Reshaping a nanobody against a bacterial DUF2442 protein

The target was a bacterial DUF2442 domain-containing protein, possibly just one domain of it: MNFSTIEIETPDIVQVAINEEDLTVELSDGRTITVPIAWFPRLVHATERERANWRLIAGGKGIHWPDLDEDISVQALILGKPSQESPESLKKWLDSHKKKT

The starting design was a 124-residue nanobody: QVQLQESGGGLVQAGESLRLSCAASGGTSSLYLMGWFRQAPGKEREFVASIELKYGVTYAMDFVKGRFTISRDNSKNTLYLQMNSLKPEDTAVYYCAARPRVGGPVNPEEYQYWGQGTQVTVSS

The two are predicted to dock like this:
């Protein structure tokens, strides 16, 4: 039996909560996942309003923050994968984002 | 079909309290969030507080946290905003709003249903 070749369909996000410390999602299969926002540095550097301005994308398979140009997938949350953004990409974004504010 | 009507606005002195009400009618069973926005003259409409209708989870912006409390009376289909320790910068037209689709509470463009607004004026 080869479990590594099985394509796993992810559940949809049905609820999101975010504060200065945590991102919490409720999934359509009944699971709740909470991760530190430190896993996603753009969320850490965001204002309260920017963090609260989110929307679902990909039919509930992801969350998008328009003010931050940040996406988080259900798959990444289930797999426990923090942001893969390089330090250089983050610095570029921070420099550009601070100029807007 | 959802219709929202605010009431309870008025003129008060700084430090006083007001309670705003929003009566909801029509097909409200499909709503995800209800909330309050406000708009001061010359400013954009800004989010104040919301309540998620399935689980009753509330959220309020930091600039009103501890002073404003959102609540709902399910038997009367009425949303409330209790505003304590009012300040002159709270002066605005306050709007009740509702949305059926899941999403973050702060963007007014995501809300499908709006009341006509109620004026709150806080004098020093």
């Amino acid at each position: 039996m080869n479990f590594s070749t099985i394509e796993i369909e992810t559940p949809d996000i049905v609820q999101v909560a975010i504060n200065e410390e945590d991102l919490t999602v409720e999934l359509s299969d009944g699971r709740t996942i909470t991760v530190p926002i430190a896993w996603f540095p753009r969320l850490v550097h965001a204002t309260e309003r920017e963090r609260a301005n989110w929307r679902l994308i990909a039919g509930g398979k992801g969350i998008h923050w328009p003010d931050l140009d940040e996406d988080i997938s259900v798959q990444a949350l289930i797999l426990g994968k923090p942001s893969q953004e390089s330090p250089e990409s983050l610095k570029k974004w921070l420099d550009s984002h601070k100029k807007k504010t | 079909q959802v219709q929202l009507q605010e009431s309870g606005g008025g003129l008060v002195q700084a430090g006083e309290s007001l309670r705003l009400s929003c009566a909801a009618s029509g097909g409200t069973s499909s709503l995800y969030l209800m909330g309050w926005f406000r708009q001061a003259p010359g400013k954009e409409r800004e989010f104040v507080a919301s309540i998620e209708l399935k689980y009753g989870v509330t959220y309020a912006m930091d600039f009103v946290k501890g002073r404003f409390t959102i609540s709902r009376d399910n038997s009367k289909n009425t949303l409330y905003l209790q505003m304590n320790s009012l300040k002159p910068e709270d002066t605005a037209v306050y709007y009740c709003a509702a949305r059926p689709r899941v999403g973050g509470p702060v963007n007014p463009e995501e809300y499908q249903y709006w009341g006509q607004g109620t004026q709150v004026t806080v004098s020093s």

Numbering runs sequentially along each chain, without an antibody scheme. Every structure and binding outcome here was computed, and nothing was measured.

On the target's strands, the nanobody's Tyr32 (CDR1) and Glu52 (CDR2) leaned on Gln15, while its Tyr55 (CDR2) hydrogen-bonded to Glu26. Binder Tyr59, Met61 and Asp62 met the target helix bearing Glu48, Arg49 and Ala52. From CDR3, Val102 rested on the target's Trp54 and Leu56, Gly104 paired backbones with Trp54, and Val106 lay against Arg49, Ala52 and Asn53. Each mutant was built on and compared with the best design so far, called the template.

1. E52Q, Y59F and R99S together were expected to enhance affinity. Binder Gln52 added a hydrogen bond to target Gln15. Phe59 gave up tyrosine's hydrogen bond to target Glu48 but packed against Glu48 and Ala52, while position 99 stayed off the interface. The binder's Lys65 gained a salt bridge to Glu48 and its Asp62 stopped pressing on that like charge, plausibly offsetting a lost bridge from binder Glu110 to target Arg55. This mutant became the template.

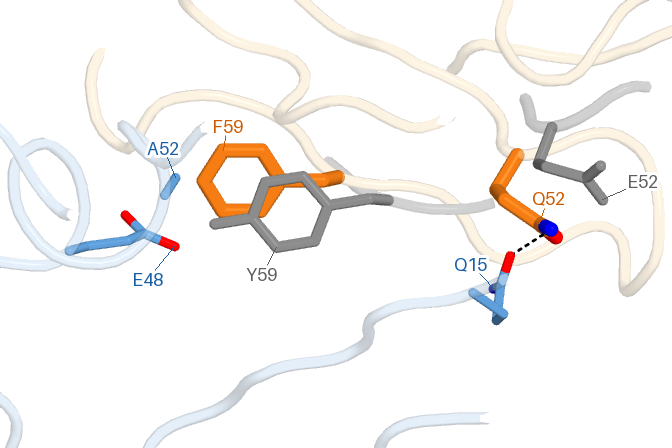
Y59F and E52Q beside target Gln15, Glu48 and Ala52, with old side chains gray, new ones orange and target residues blue. Throughout, dashed lines are the polar contacts of just the one model drawn; only those that persist from model to model count as bonds in the text.

2. G104V with N107D was strongly disfavored by the calculation, which found no reliable binding mode. Gly104 had shared a backbone hydrogen bond with target Trp54, whereas Asn107 only grazed target Asn53. Glycine permits close approaches and unusual backbone angles, so a branched valine may have prevented that pairing.

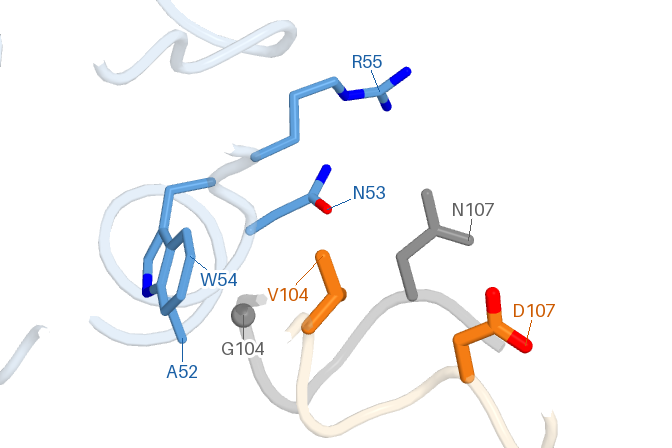
G104V and N107D with target Ala52, Asn53, Trp54 and Arg55.

3. Pairing F59Y with G104L was expected to reduce affinity sharply, and the complex could not be modelled with confidence. Tyr59 had been compatible with docking in the starting design. Suspicion therefore fell on leucine, which put bulk where the CDR3 backbone had met target Trp54.

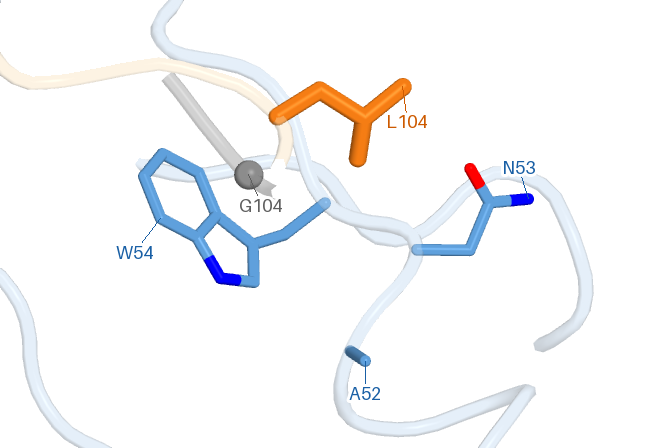
G104L with target Ala52, Asn53 and Trp54.

4. The calculation heavily disfavored Y55F, G103S, G104A and N107Q as a set, leaving their placement unresolved. Phe55 lacked the hydroxyl that had bonded to target Glu26, and positions 103 and 107 had only brushed the target. Even alanine's methyl may have been too much at 104, but the mutations could not be separated.

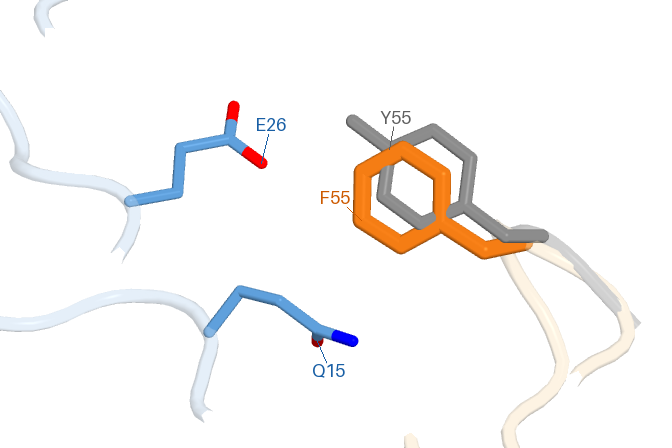
Y55F near target Gln15 and Glu26, with the mutant laid onto the earlier design's pose.

5. A large loss of affinity was predicted for Y32E, Q52Y, V102F and G103F. The nanobody shifted, with Phe103 meeting target Arg55 and Leu56, and Tyr52 taking up contact with target Val14 as position 102 lost it. Hydrogen bonds from binder positions 32 and 52 to target Gln15 disappeared, as did Tyr55's bond to Glu26 and Phe59's hold on the helix. The new contacts apparently could not replace the old.

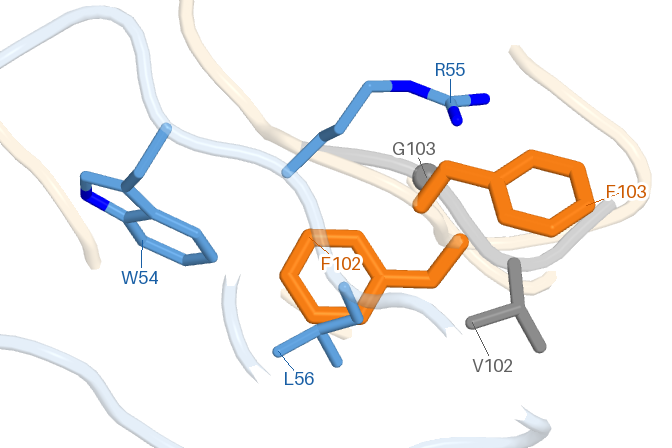
V102F and G103F with target Trp54, Arg55 and Leu56, the old binder laid onto the new pose.

6. Y55F, G103E, P105K and V106I were expected to reduce affinity greatly, and no dependable complex emerged. Gly104 remained, but its neighbors, which had lightly touched target Trp54, both became charged. Losing proline's rigidity could have loosened the loop, and the hydroxyl facing target Glu26 was again missing.

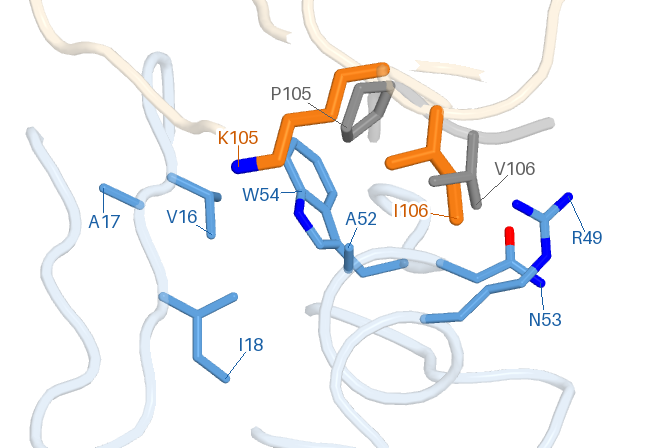
V106I and P105K with target Val16, Ala17, Ile18, Arg49, Ala52, Asn53 and Trp54.

7. The mutant carrying Y32S, G103A, V106I and N107S was disfavored. Ile106 kept valine's contacts with target Arg49, Ala52 and Asn53, and positions 103 and 107 stayed peripheral. The clearest loss was at binder position 32, where serine was probably too short to make tyrosine's hydrogen bond to target Gln15.

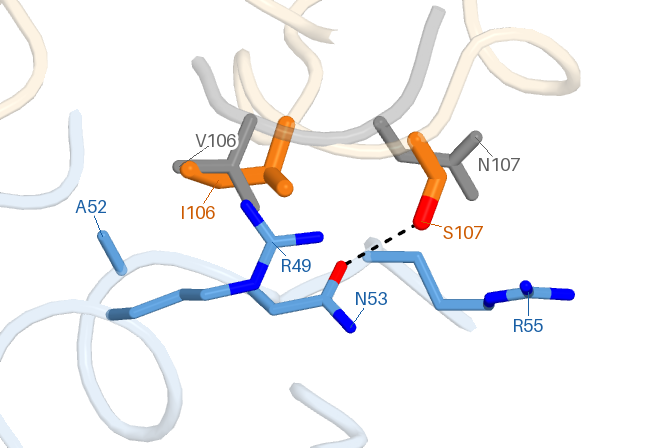
V106I and N107S with target Arg49, Ala52, Asn53 and Arg55.

8. G103S plus V106L was favored by the calculation. Ser103 still only skimmed target Trp54, and Leu106 kept target Arg49 and Asn53 while leaving Ala52. The gains appeared elsewhere: binder Tyr32 switched its hydrogen bond from target Gln15 to the Val16 backbone, and binder Lys54 settled against Gln15 and Glu26, although Gln52 packed less on Gln15. A subtle reseating may explain the benefit, and both mutations entered the template.

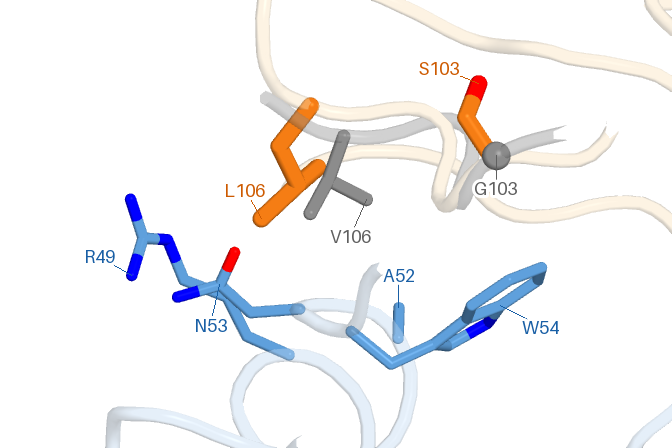
V106L and G103S with target Arg49, Ala52, Asn53 and Trp54.

9. Y32F, L33S, L53I and R101Q were jointly expected to enhance affinity. Phe32 lost the hydrogen bond to target Val16 but stayed against Gln15 and Trp54, suggesting that the ring mattered more than its hydroxyl. Binder Tyr55 gained packing on target Gln15, while Gln52 lost its hydrogen bond there. The other mutated positions made no lasting contact, so the interface only partly explained the gain. All four mutations were carried forward.

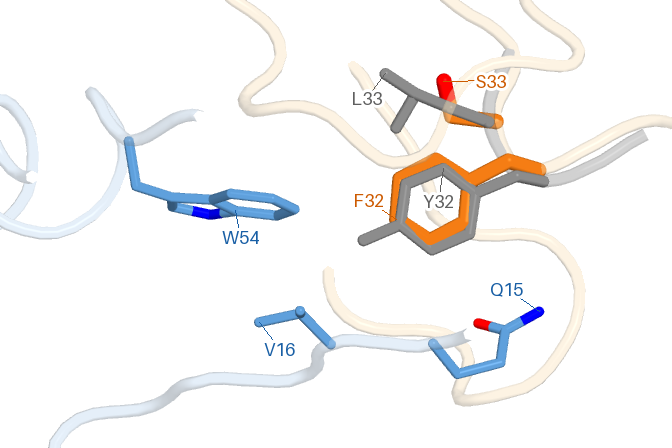
Y32F and L33S with target Gln15, Val16 and Trp54.

10. With Q52E, Y55F, F59Y and Q112D, predicted affinity fell steeply and the docking became uncertain. In the template, Gln52 bonded to the backbone of target Val16, and Tyr55 lay across target Gln15, Ala17, Thr24 and Glu26. Glutamate cannot donate a hydrogen bond as glutamine does, and phenylalanine cannot bond to Glu26, so either might have contributed. Tyr59 altered a helix contact too, while position 112 had made none.

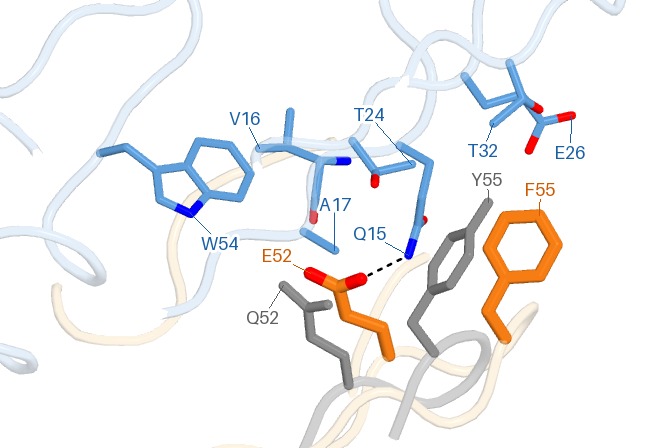
Y55F and Q52E with target Gln15, Val16, Ala17, Thr24, Glu26, Thr32 and Trp54.

11. S103R, P105I and L106Y were strongly disfavored, although the contacts changed little. Arg103 still grazed target Trp54, Tyr106 kept target Arg49 and Asn53, and Ile105 barely reached target Ala52, where proline had packed. Extra bulk or lost loop rigidity may have been costly, but the contacts did not explain so large a drop.

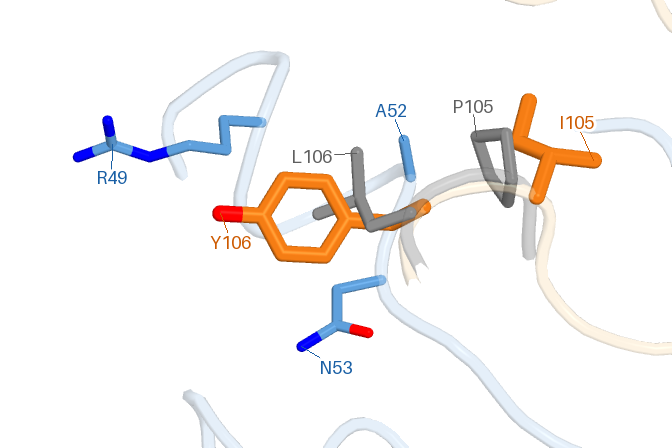
L106Y and P105I with target Arg49, Ala52 and Asn53.

12. Combining V102W, G104P and L106T was expected to reduce affinity severely, with no credible docked structure. Val102 had nestled among target Val14, Gln15, Val16, Trp54 and Leu56, a space tryptophan might overfill. Proline at 104 removed the backbone NH and restricted the loop where it had paired with Trp54, while threonine offered less nonpolar surface than Leu106.

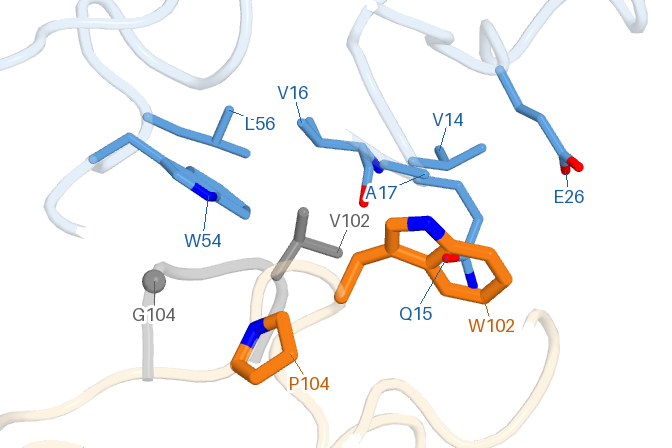
V102W and G104P with target Val14, Gln15, Val16, Ala17, Glu26, Trp54 and Leu56, the mutant laid onto the earlier design's pose.

13. Y55L and F59E were heavily disfavored by the calculation, which could not place the nanobody confidently. Leucine lacked both the flat ring that had covered the target's strands and the hydroxyl for Glu26. Glu59 put a negative charge where phenylalanine had rested on target Glu48, probably inviting repulsion.

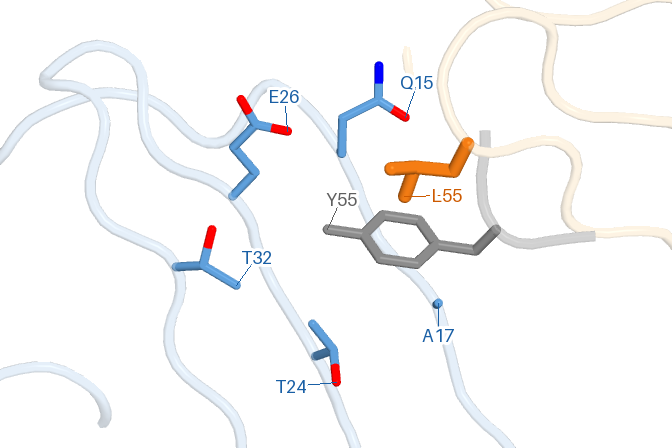
Y55L with target Gln15, Ala17, Thr24, Glu26 and Thr32.

14. E109S and Q112A were expected to leave affinity essentially unchanged. Neither CDR3 position made steady contact with the target before or after, consistent with smaller side chains being tolerated there. The template was retained.

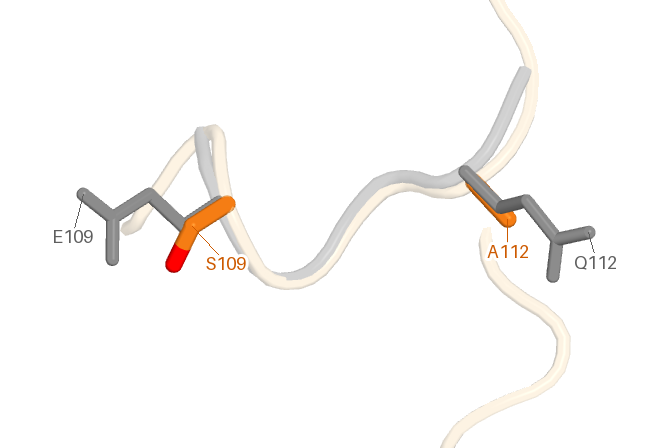
E109S and Q112A, with no target residue close enough to be drawn.

15. The calculation strongly disfavored F32I with T58P. Ile32 kept target Gln15 but no longer reached Trp54, and Pro58 lost threonine's faint contact with target Glu48. Binder Gln52 picked up target Ala17, but Tyr55 stopped packing on Thr24 and Glu26. Either the missing ring or a proline-induced change in CDR2 could have been responsible.

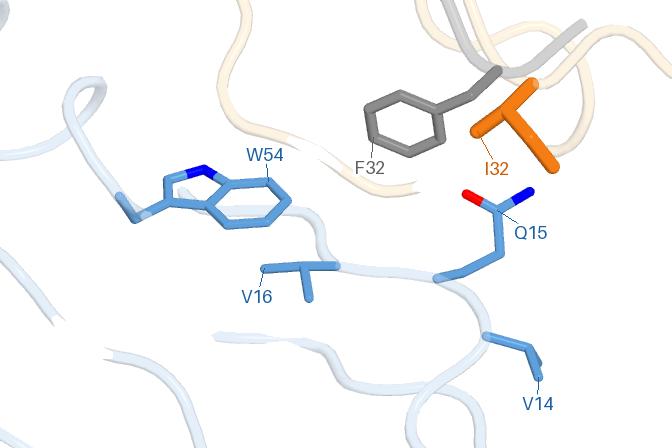
F32I with target Val14, Gln15, Val16 and Trp54.

16. F32L, Y55V and L106I were expected to reduce affinity substantially. The nanobody moved, leaving Leu32 without steady contact and Val55 holding only target Gln15. Binder Lys54 lost its salt bridge to target Glu26, and Asp62 came close to the like-charged target Glu48. Ile106 added contact with target Ala52, which apparently could not make up for removing both aromatic rings.

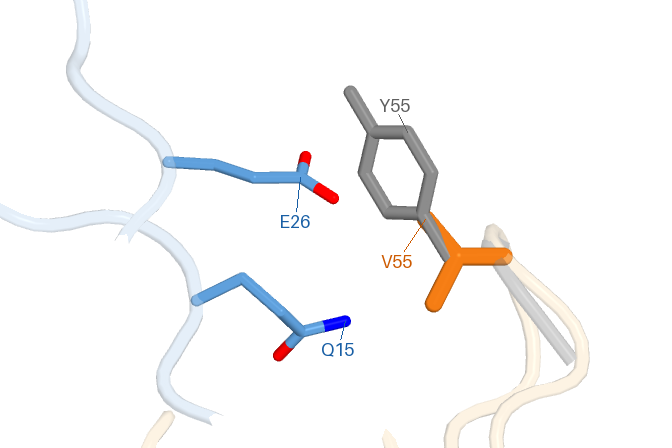
Y55V with target Gln15 and Glu26, the old binder laid onto the new pose.

17. For F32K, V57L and F59L, the prediction was much weaker binding. Lys32 traded packing on target Gln15 and Trp54 for a hydrogen bond to the Val14 backbone. Leu57 packed on target Ala17, but Leu59 kept only Glu48, releasing Arg49 and Ala52. Binder Lys54, Tyr55 and Val102 also shed contacts, suggesting a looser fit overall.

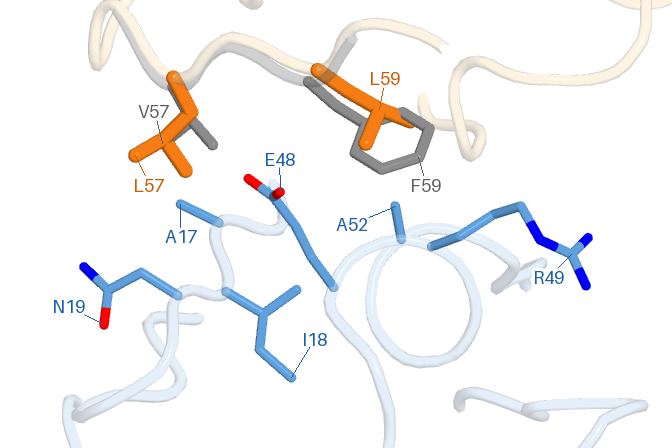
F59L and V57L with target Ala17, Ile18, Asn19, Glu48, Arg49 and Ala52.

The best design overall was mutant 9, carrying Y32F, L33S, E52Q, L53I, Y59F, R99S, R101Q, G103S and V106L. It had a confidently modelled interface and was expected to bind far better than the start: QVQLQESGGGLVQAGESLRLSCAASGGTSSLFSMGWFRQAPGKEREFVASIQIKYGVTFAMDFVKGRFTISRDNSKNTLYLQMNSLKPEDTAVYYCAASPQVSGPLNPEEYQYWGQGTQVTVSS

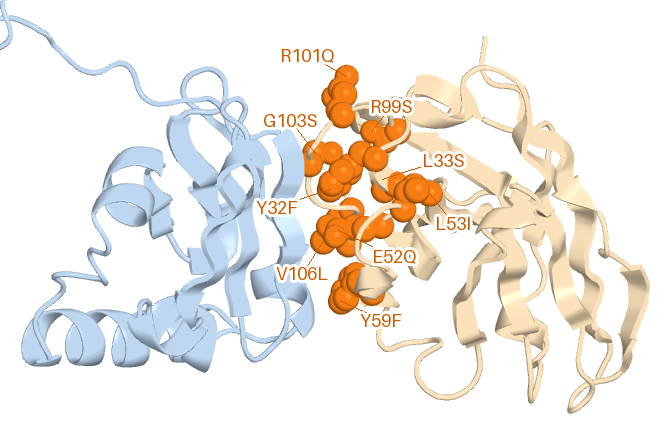
The whole final complex, with the target pale blue, the binder pale orange and side chains that differ from the start as orange spheres.

Since mutations always came in groups, the lessons for individual positions remain inferences. On the target's strands, the predictions favor an aromatic ring at binder position 32 against Gln15 and Trp54, glutamine at 52 bonding to the Val16 backbone, and Lys54 and Tyr55 to engage Glu26. Over the target's helix, they favor Phe59 across Glu48, Arg49 and Ala52, with Met61 against Arg49 and Lys65 countering Glu48's charge.

In CDR3, the predictions favor a compact valine at 102 in the largely hydrophobic patch around target Trp54, a small residue at 103, proline at 105 against target Ala52, and leucine at 106 against target Arg49 and Asn53. Above all they favor Gly104, whose backbone pairs with target Trp54: every mutant replacing it lost a reliable binding mode. They argue against crowding this loop, removing the rings at binder positions 32, 55 and 59, dropping Tyr55's hydroxyl, or bringing acidic side chains toward the target's Glu48.